# Reading an antibody interface on a Fic family protein

The target is a Fic family protein from Gammaproteobacteria, possibly a single domain of it: MLKAKFWRRIDQTQLTKKQAKVLNRMLDGDFEQGINSSQYQKVAEVSRPTATRHLAHLVELGCLKSTGAGGRSTRYILNYI

The starting binder is an antibody Fv: VH: QVQLVQSGAEVKKPGSSVKVSCKASGGDLSIYPISWVRQAPGQGLEWMGWIFLILDKENYAQKFQGRVIITADESSNTAYMELNSLKSEDTAVYYCAKGATIKVGGRYTNTYGLFDIWGQGTMVTVSS VL: DIVLTQTPLSLPVSLGDQASISCRSSQSLLDSNGNTFLHWYLQKPGQSPKLLIYKVSNRFSGVPDRFSGSGSGTDFTLKISRVEAEDLGVYFCSQSLNNPGATFGAGTKLELK

Backbone model:
Amino acid sequence: MLKAKFWRRIDQTQLTKKQAKVLNRMLDGDFEQGINSSQYQKVAEVSRPTATRHLAHLVELGCLKSTGAGGRSTRYILNYI
Amino acid sequence: QVQLVQSGAEVKKPGSSVKVSCKASGGDLSIYPISWVRQAPGQGLEWMGWIFLILDKENYAQKFQGRVIITADESSNTAYMELNSLKSEDTAVYYCAKGATIKVGGRYTNTYGLFDIWGQGTMVTVSS
Amino acid sequence: DIVLTQTPLSLPVSLGDQASISCRSSQSLLDSNGNTFLHWYLQKPGQSPKLLIYKVSNRFSGVPDRFSGSGSGTDFTLKISRVEAEDLGVYFCSQSLNNPGATFGAGTKLELK
Repeated sequence: MLKAKFWRRIDQTQLTKKQAKVLNRMLDGDFEQGINSSQYQKVAEVSRPTATRHLAHLVELGCLKSTGAGGRSTRYILNYI
Repeated sequence: QVQLVQSGAEVKKPGSSVKVSCKASGGDLSIYPISWVRQAPGQGLEWMGWIFLILDKENYAQKFQGRVIITADESSNTAYMELNSLKSEDTAVYYCAKGATIKVGGRYTNTYGLFDIWGQGTMVTVSS
Repeated sequence: DIVLTQTPLSLPVSLGDQASISCRSSQSLLDSNGNTFLHWYLQKPGQSPKLLIYKVSNRFSGVPDRFSGSGSGTDFTLKISRVEAEDLGVYFCSQSLNNPGATFGAGTKLELK
């Protein structure tokens, strides 16, 4: 229900398969307190710099929003708005 | 905020090639479509192509297909445009431009044809 | 391909005048979702173009409210309610309905009488 609403807001043609995989994991209830770049790296099987770029792009598109002040330990949560 | 700084002016002979660079600062160029647009003296603007590095995609205007190569290097945060087989009518200022991210129908979308940030331009003169 | 025709090509004004620039498209710029992909840029002398208005009437960040855009379908207008010296330059309309990129009008030069 919320998962279907989430995907209707997002242009999936502008996401990589790895970004979509991570979003689906989060929509299924994983990382309820947010995902950081290290956790993203492990789930998506990408380098740390790639994880950072993917997360920044997901924020740009409004899929995620960052929590806290930023920096290396920044966490990202789903943006339902 | 993103800024785009381009390489300096070039003077080229017909038949040669030119490669113009566009370095981004204040953001990662890989997460935006980056276009190249040129302006010949006394003429309007002409879109040449874009690259969208995070998706590993590029697209070229039909007029330039086969003569233009657009690339980007993630590690240096720099995009490049190479134009081959230069002719005098290729004399122009060449701009790189960032695609805007806007809300379309309630969705945030990277745009390929709406440019919110432009480089300063690079004059390329092709003369005998 | 979509052709944009701007009129006039040159618009002499005095400071404080109202100015109006027309852009006509060879095809409707309305998509199936009701969005119209017509944009305006200003290129001041010796500078790169700068985004002024997107999607007909949306002012880009930092653009003064004396600039307004209107129109629908194939006919579009940019208005400046009171021209200031910083407004002088060449105005381009642009469309982005086509997937591979953008096309531009030939430009309208706003210049002092």

The prefixes H: and L: mark the heavy and light chains, and unprefixed residues belong to the target. Numbering is sequential along each chain, with no antibody scheme applied. Every structure and binding verdict here is a prediction, with no experimental measurement behind it.

The site centers on a target helix carrying R53, H54, A56, H57, E60 and L61, alongside a mostly loop stretch from R9 to L15. The starting design meets it with all three heavy-chain CDRs, while framework residue H:E74 forms a salt bridge with R53.

## 1. T to D at position H:109

H:T109, in CDR-H3, only grazes D11, Q14 and L61. Looking at aspartate here, the predicted binding verdict is strongly unfavorable, and the starting design remains the running best. The mutant cannot be placed reliably on the target. Its new carboxylate would lie near D11, so charge repulsion is a plausible cause.

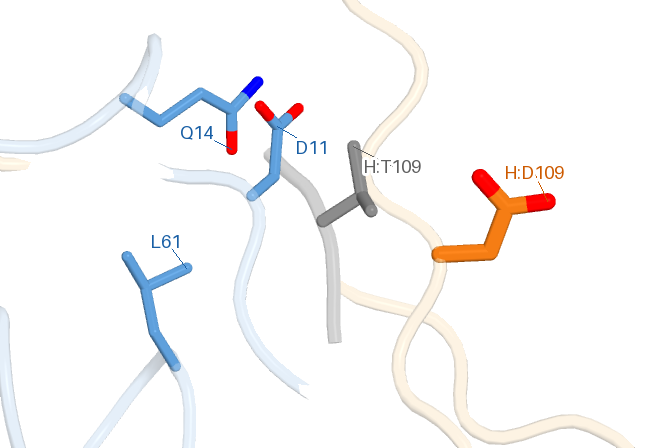
T to D at H:109 near D11, Q14 and L61, with the mutant overlaid on the earlier pose (old side chain gray, new one orange, target residues blue). The close-ups each come from a single predicted structure, whose polar contacts are dashed; the text counts only contacts that most of the models share.

## 2. N to I at position H:110

H:N110, also in CDR-H3, rests against Q14, hydrogen bonds to it through the backbone, and makes another hydrogen bond to H57. With isoleucine introduced, predicted affinity rises, and this mutant becomes the running best.

The backbone bond survives, while the side chain gives up H57 to pack against E60 and L61. Nearby, H:Y108 gains contact with G62 and H:R107 loses I10. Covering L61 and the hydrocarbon part of E60 is probably worth more than the lost polar contact.

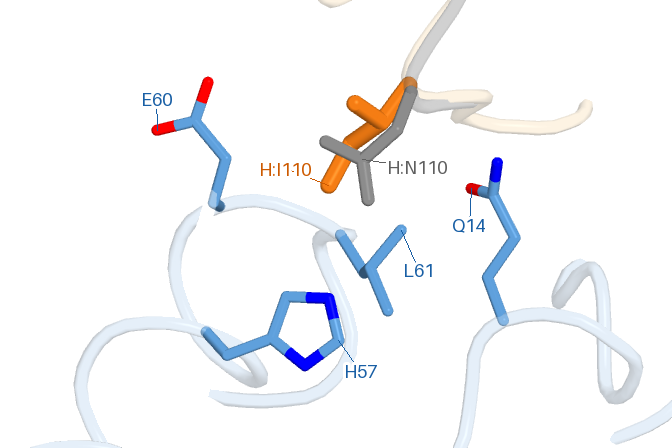
N to I at H:110, with Q14, H57, E60 and L61.

## 3. Y to F at position H:32

In the running best, H:Y32 of CDR-H1 lies against E60 and hydrogen bonds to it. For this binder, phenylalanine is predicted to be roughly binding-neutral, and tyrosine stays. The ring still contacts E60, suggesting that the hydroxyl's bond adds little.

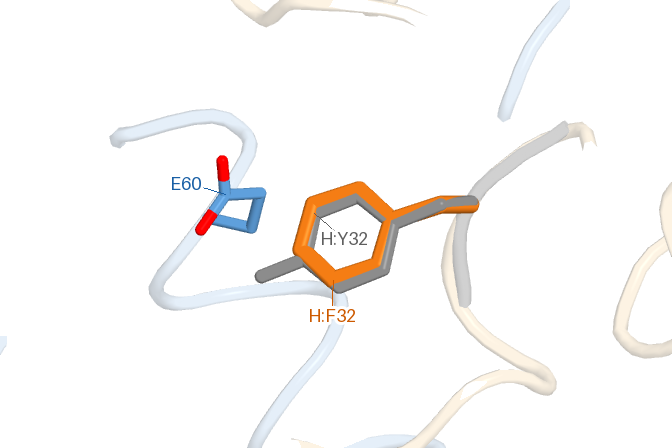
Y to F at H:32, with E60.

## 4. I to Y at position H:54

H:I54, in CDR-H2, nestles against R53, H54 and H57. If tyrosine is introduced, the expected result is severe impairment of binding, so isoleucine stays. No dependable pose emerges. A long, rigid aromatic side chain may simply not fit against this part of the helix.

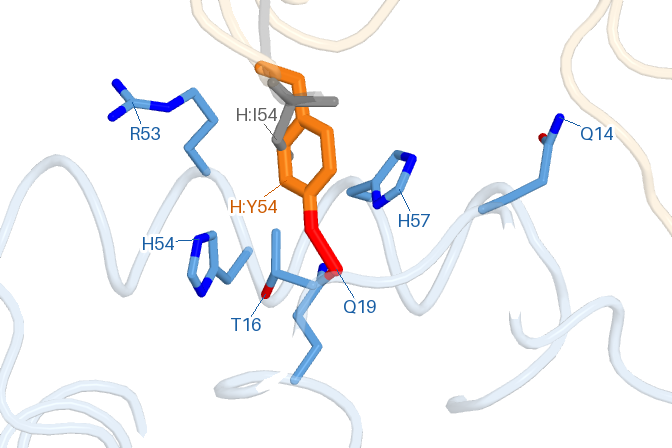
I to Y at H:54, with R53, H54, H57 and nearby Q14, T16 and Q19.

## 5. Y to V at position H:108

H:Y108, in CDR-H3, contacts L61 and G62. Looking at valine, the computed verdict is favorable, and the substitution joins H:I110 in the running best.

Valine keeps L61 and lets go of G62, so the contacts alone do not explain the gain. Perhaps a small β-branched residue covers the leucine adequately while helping the loop settle.

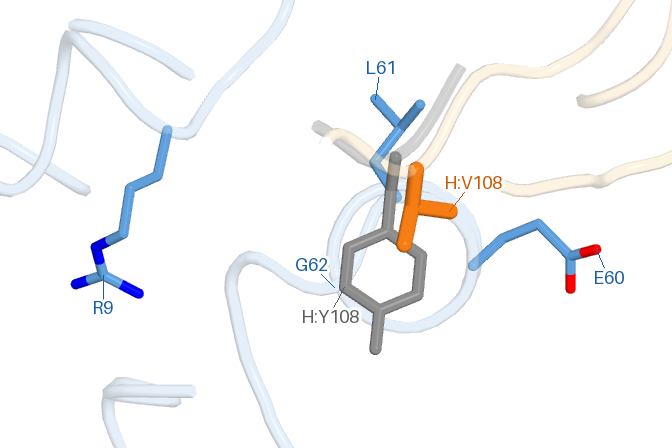
Y to V at H:108, with R9, E60, L61 and G62.

## 6. T to L at position H:109

H:T109 now just brushes D11 and Q14. With leucine introduced, predicted affinity holds about steady, and threonine is retained. Leucine packs against D11 without evident benefit. Since a larger neutral residue is tolerated, charge looks more likely than size to explain the aspartate result.

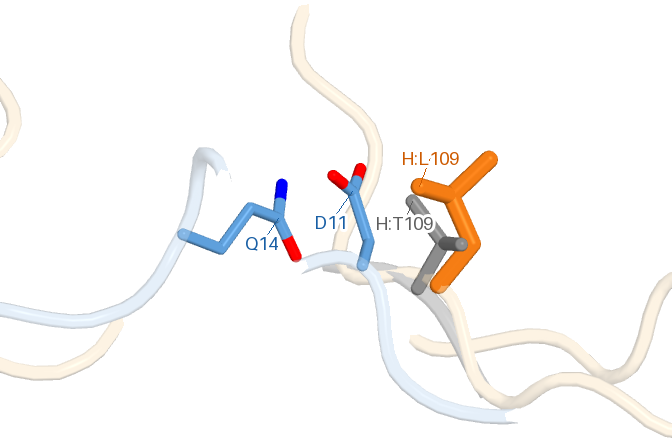
T to L at H:109, with D11 and Q14.

## 7. I to F at position H:31

H:I31, in CDR-H1, sits on A56 and H57. For this binder, phenylalanine is predicted to hinder binding badly, and it is dropped. The mutant has no trustworthy pose. Both residues are hydrophobic, which points to the ring's size or shape as the problem.

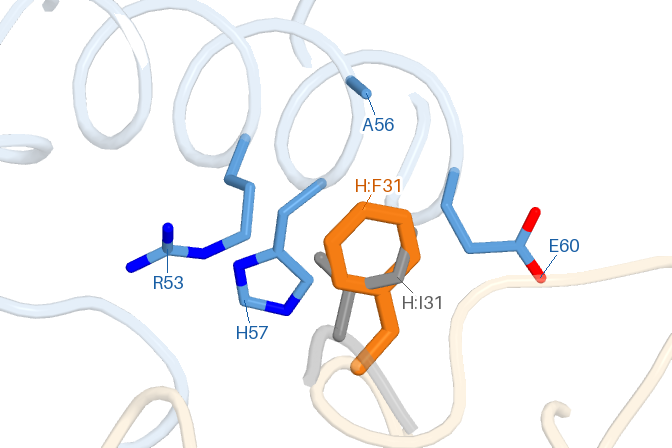
I to F at H:31, with R53, A56, H57 and E60.

## 8. I to T at position H:31

The same isoleucine, spanning A56 and H57, now becomes threonine. The expected result is major impairment, and the running best stands.

Threonine reaches H57 but not A56, and neighboring H:Y32 loses both its packing and its hydrogen bond with E60. Though also β-branched, threonine is probably too small and polar to fill this spot.

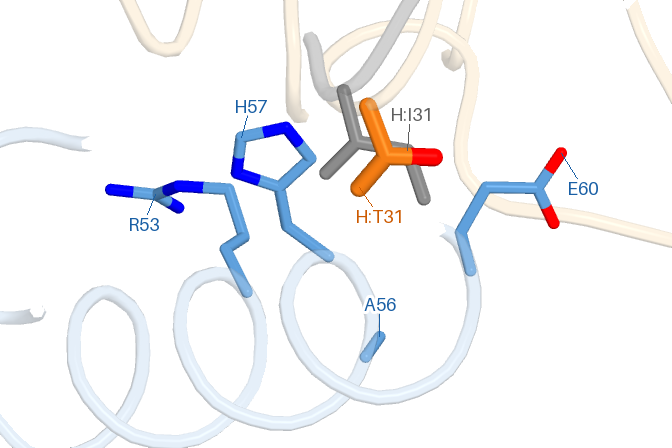
I to T at H:31, with R53, A56, H57 and E60.

## 9. I to Q at position H:31

Glutamine next replaces the isoleucine over A56 and H57. The predicted verdict is strongly unfavorable, so H:I31 remains.

Glutamine holds A56 but loses H57, and H:R107 picks up D11. H:Y32 loses its bond to E60, though mutant 3 suggests that alone costs little. A flexible amide is likely a poor stand-in for compact hydrocarbon.

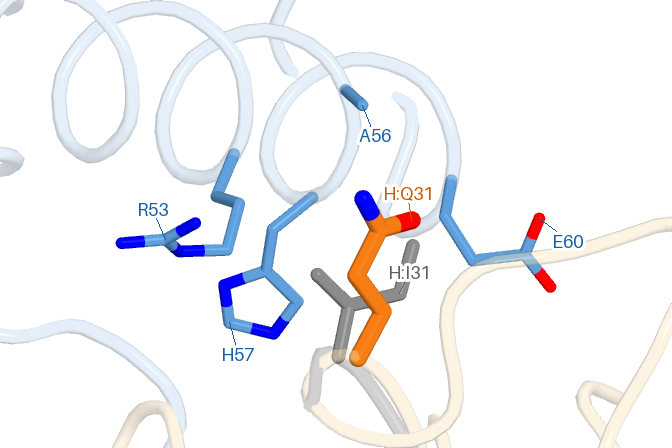
I to Q at H:31, with R53, A56, H57 and E60.

## 10. I to L at position H:54

In the current model, H:I54 leans on H54 and H57. With leucine introduced, predicted affinity falls, and the substitution is set aside.

Leucine contacts R53 and H57 but leaves H54. The two side chains are isomers, so the position of the branch appears to matter. Together with the larger penalty for tyrosine, this suggests a close-fitting site.

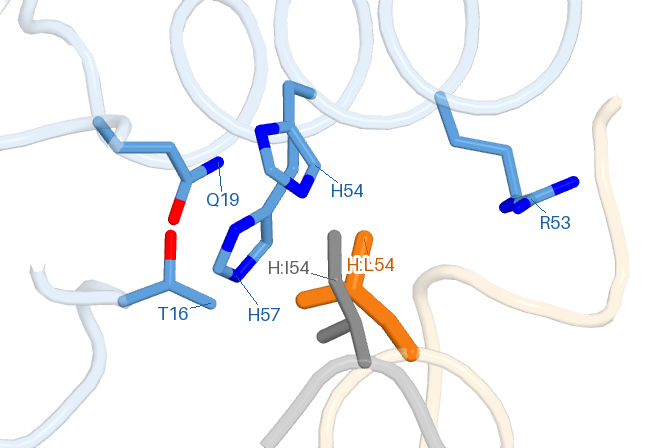
I to L at H:54, with R53, H54, H57 and nearby T16 and Q19.

## 11. I to N at position H:110

H:I110 packs against E60 and L61, with its backbone bonded to Q14. For this binder, which now carries H:V108, restoring asparagine is predicted to hinder binding, so isoleucine stays.

Asparagine keeps the backbone bond and adds another hydrogen bond to Q14, while H:F52 gains contact with Q14. These apparently cannot repay the packing lost on E60 and L61, in agreement with mutant 2.

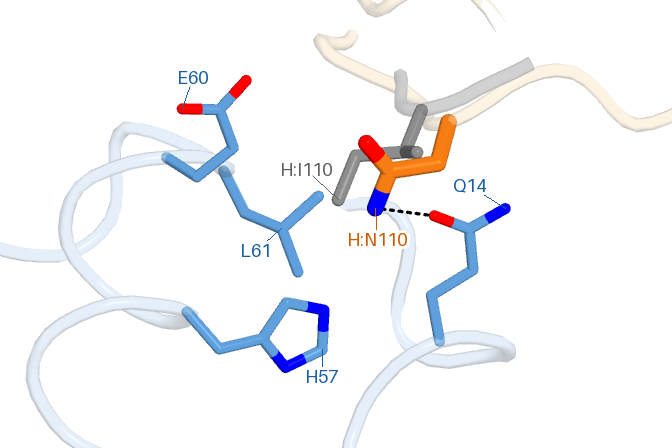
I to N at H:110, with Q14, H57, E60 and L61.

## 12. T to H at position H:101

H:T101, in CDR-H3, both hydrogen bonds to E60 and packs against it. If histidine is introduced, a large impairment is expected, and the running best is unchanged.

Histidine still bonds to E60, but neither it nor H:I110 packs there any longer. H:R107 also loses a hydrogen bond to the R8 backbone. The bulkier ring probably disturbs the fit around E60.

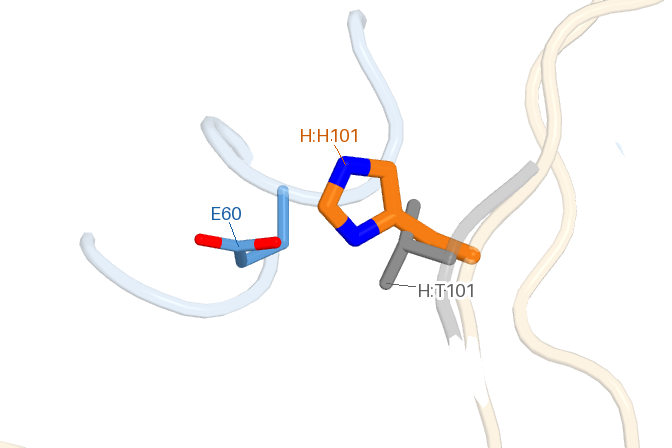
T to H at H:101, with E60.

## 13. F to Y at position H:52

H:F52, in CDR-H2, makes only glancing contact with Q14 and H57. Looking at tyrosine, the computed verdict is favorable, and it joins H:V108 and H:I110 in the running best.

Tyrosine hydrogen bonds to both Q14 and H57 and packs against Q14, although H:R107 loses its bond to the R8 backbone. The added hydroxyl likely earns the gain by bridging the target's loop and helix.

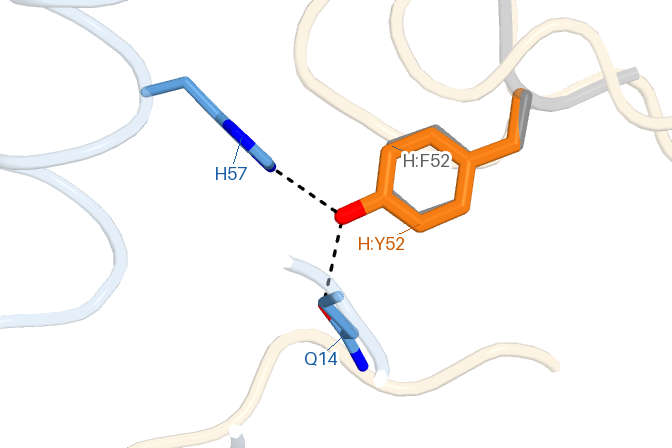
F to Y at H:52, with Q14 and H57.

## 14. Y to H at position H:52

H:Y52 links Q14 and H57. With histidine introduced, predicted affinity drops, so tyrosine is kept.

Histidine scarcely reaches H57 and seems too short to form the bridge. H:T109 also loses its packing on D11 and the hydrogen bonds it makes to D11 and Q14 in the running best. Gains elsewhere (H:I31 with E60, H:L55 with L15, H:R107 with the R8 backbone) do not appear to compensate.

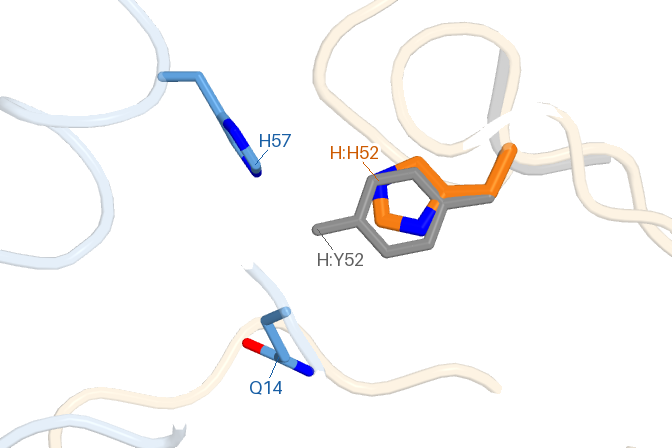
Y to H at H:52, with Q14 and H57.

## 15. D to N at position H:28

H:D28, in CDR-H1, lies against R53 and forms a salt bridge with it. For this binder, asparagine is predicted to be about binding-neutral, and aspartate stays. The uncharged amide hardly contacts R53. The bridge may be worth little because water competes for it, or because H:E74 also pairs with R53.

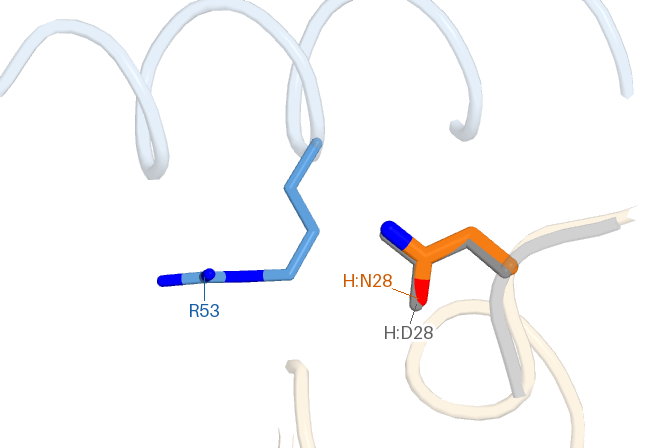
D to N at H:28, with R53.

## 16. I to Y at position H:31

H:I31 still rests on A56 and H57. If tyrosine is introduced, the expected result is severe impairment, and the substitution is discarded.

Tyrosine retains both contacts, while H:T109 loses its packing on D11 and its bond to Q14. The local contacts do not explain so large a penalty. The ring may shift the binder's seating, consistent with the phenylalanine result.

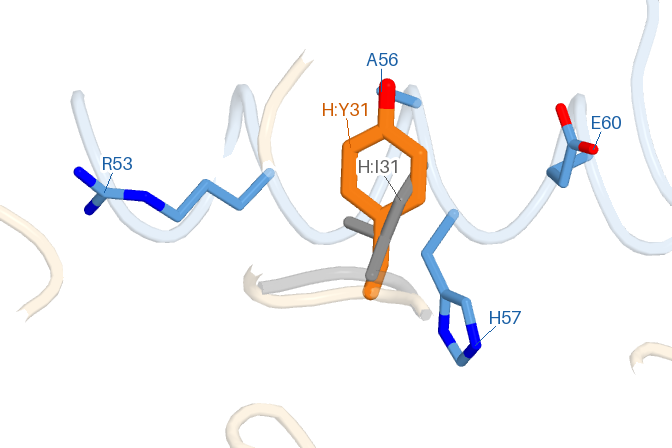
I to Y at H:31, with R53, A56, H57 and E60.

## 17. T to E at position H:101

H:T101 retains its hydrogen bond and packing with E60. Looking at glutamate, the predicted verdict is strongly unfavorable, and threonine stays.

Glutamate touches E60, but brings a like charge close in place of the hydrogen bond. As with histidine, H:I110 loses contact with E60. Repulsion probably compounds the cost of a larger side chain.

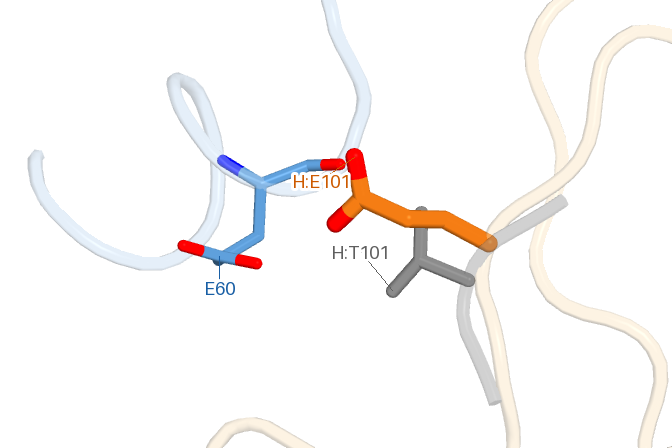
T to E at H:101, with E60.

## The resulting design

The best design overall is mutant 13, carrying F to Y at H:52, Y to V at H:108 and N to I at H:110. It is predicted to bind far better than the start, with a confidently modelled interface that includes a backbone-to-backbone hydrogen bond between H:V108 and R9.

Its sequence is: VH: QVQLVQSGAEVKKPGSSVKVSCKASGGDLSIYPISWVRQAPGQGLEWMGWIYLILDKENYAQKFQGRVIITADESSNTAYMELNSLKSEDTAVYYCAKGATIKVGGRVTITYGLFDIWGQGTMVTVSS VL: DIVLTQTPLSLPVSLGDQASISCRSSQSLLDSNGNTFLHWYLQKPGQSPKLLIYKVSNRFSGVPDRFSGSGSGTDFTLKISRVEAEDLGVYFCSQSLNNPGATFGAGTKLELK

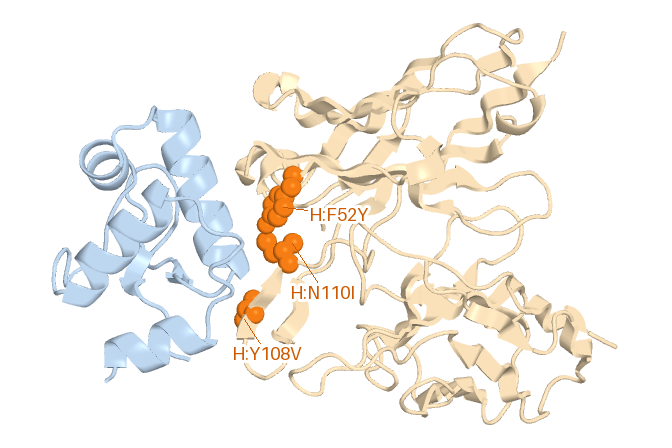
The whole final complex, with the target pale blue, the binder pale orange and the side chains that differ from the start as orange spheres.

## What this target wants

The predictions favor compact, branched hydrophobic side chains along the helix: isoleucine at H:31 on A56 and H57, isoleucine at H:54 on R53, H54 and H57, valine at H:108 on L61, and isoleucine at H:110 on E60 and L61. They also favor two well-placed hydroxyls, with H:Y52 bridging Q14 and H57, and the small H:T101 bonding to E60.

The H:D28 salt bridge and the H:Y32 hydroxyl look dispensable, and H:109 accepts threonine or leucine. The modelled results argue against acidic residues at H:109 and H:101, beside D11 and E60, and against aromatic rings at H:31, H:54 and H:101. They also discourage polar replacements at H:31 and H:110, a shorter ring at H:52, and even the swap to leucine at H:54.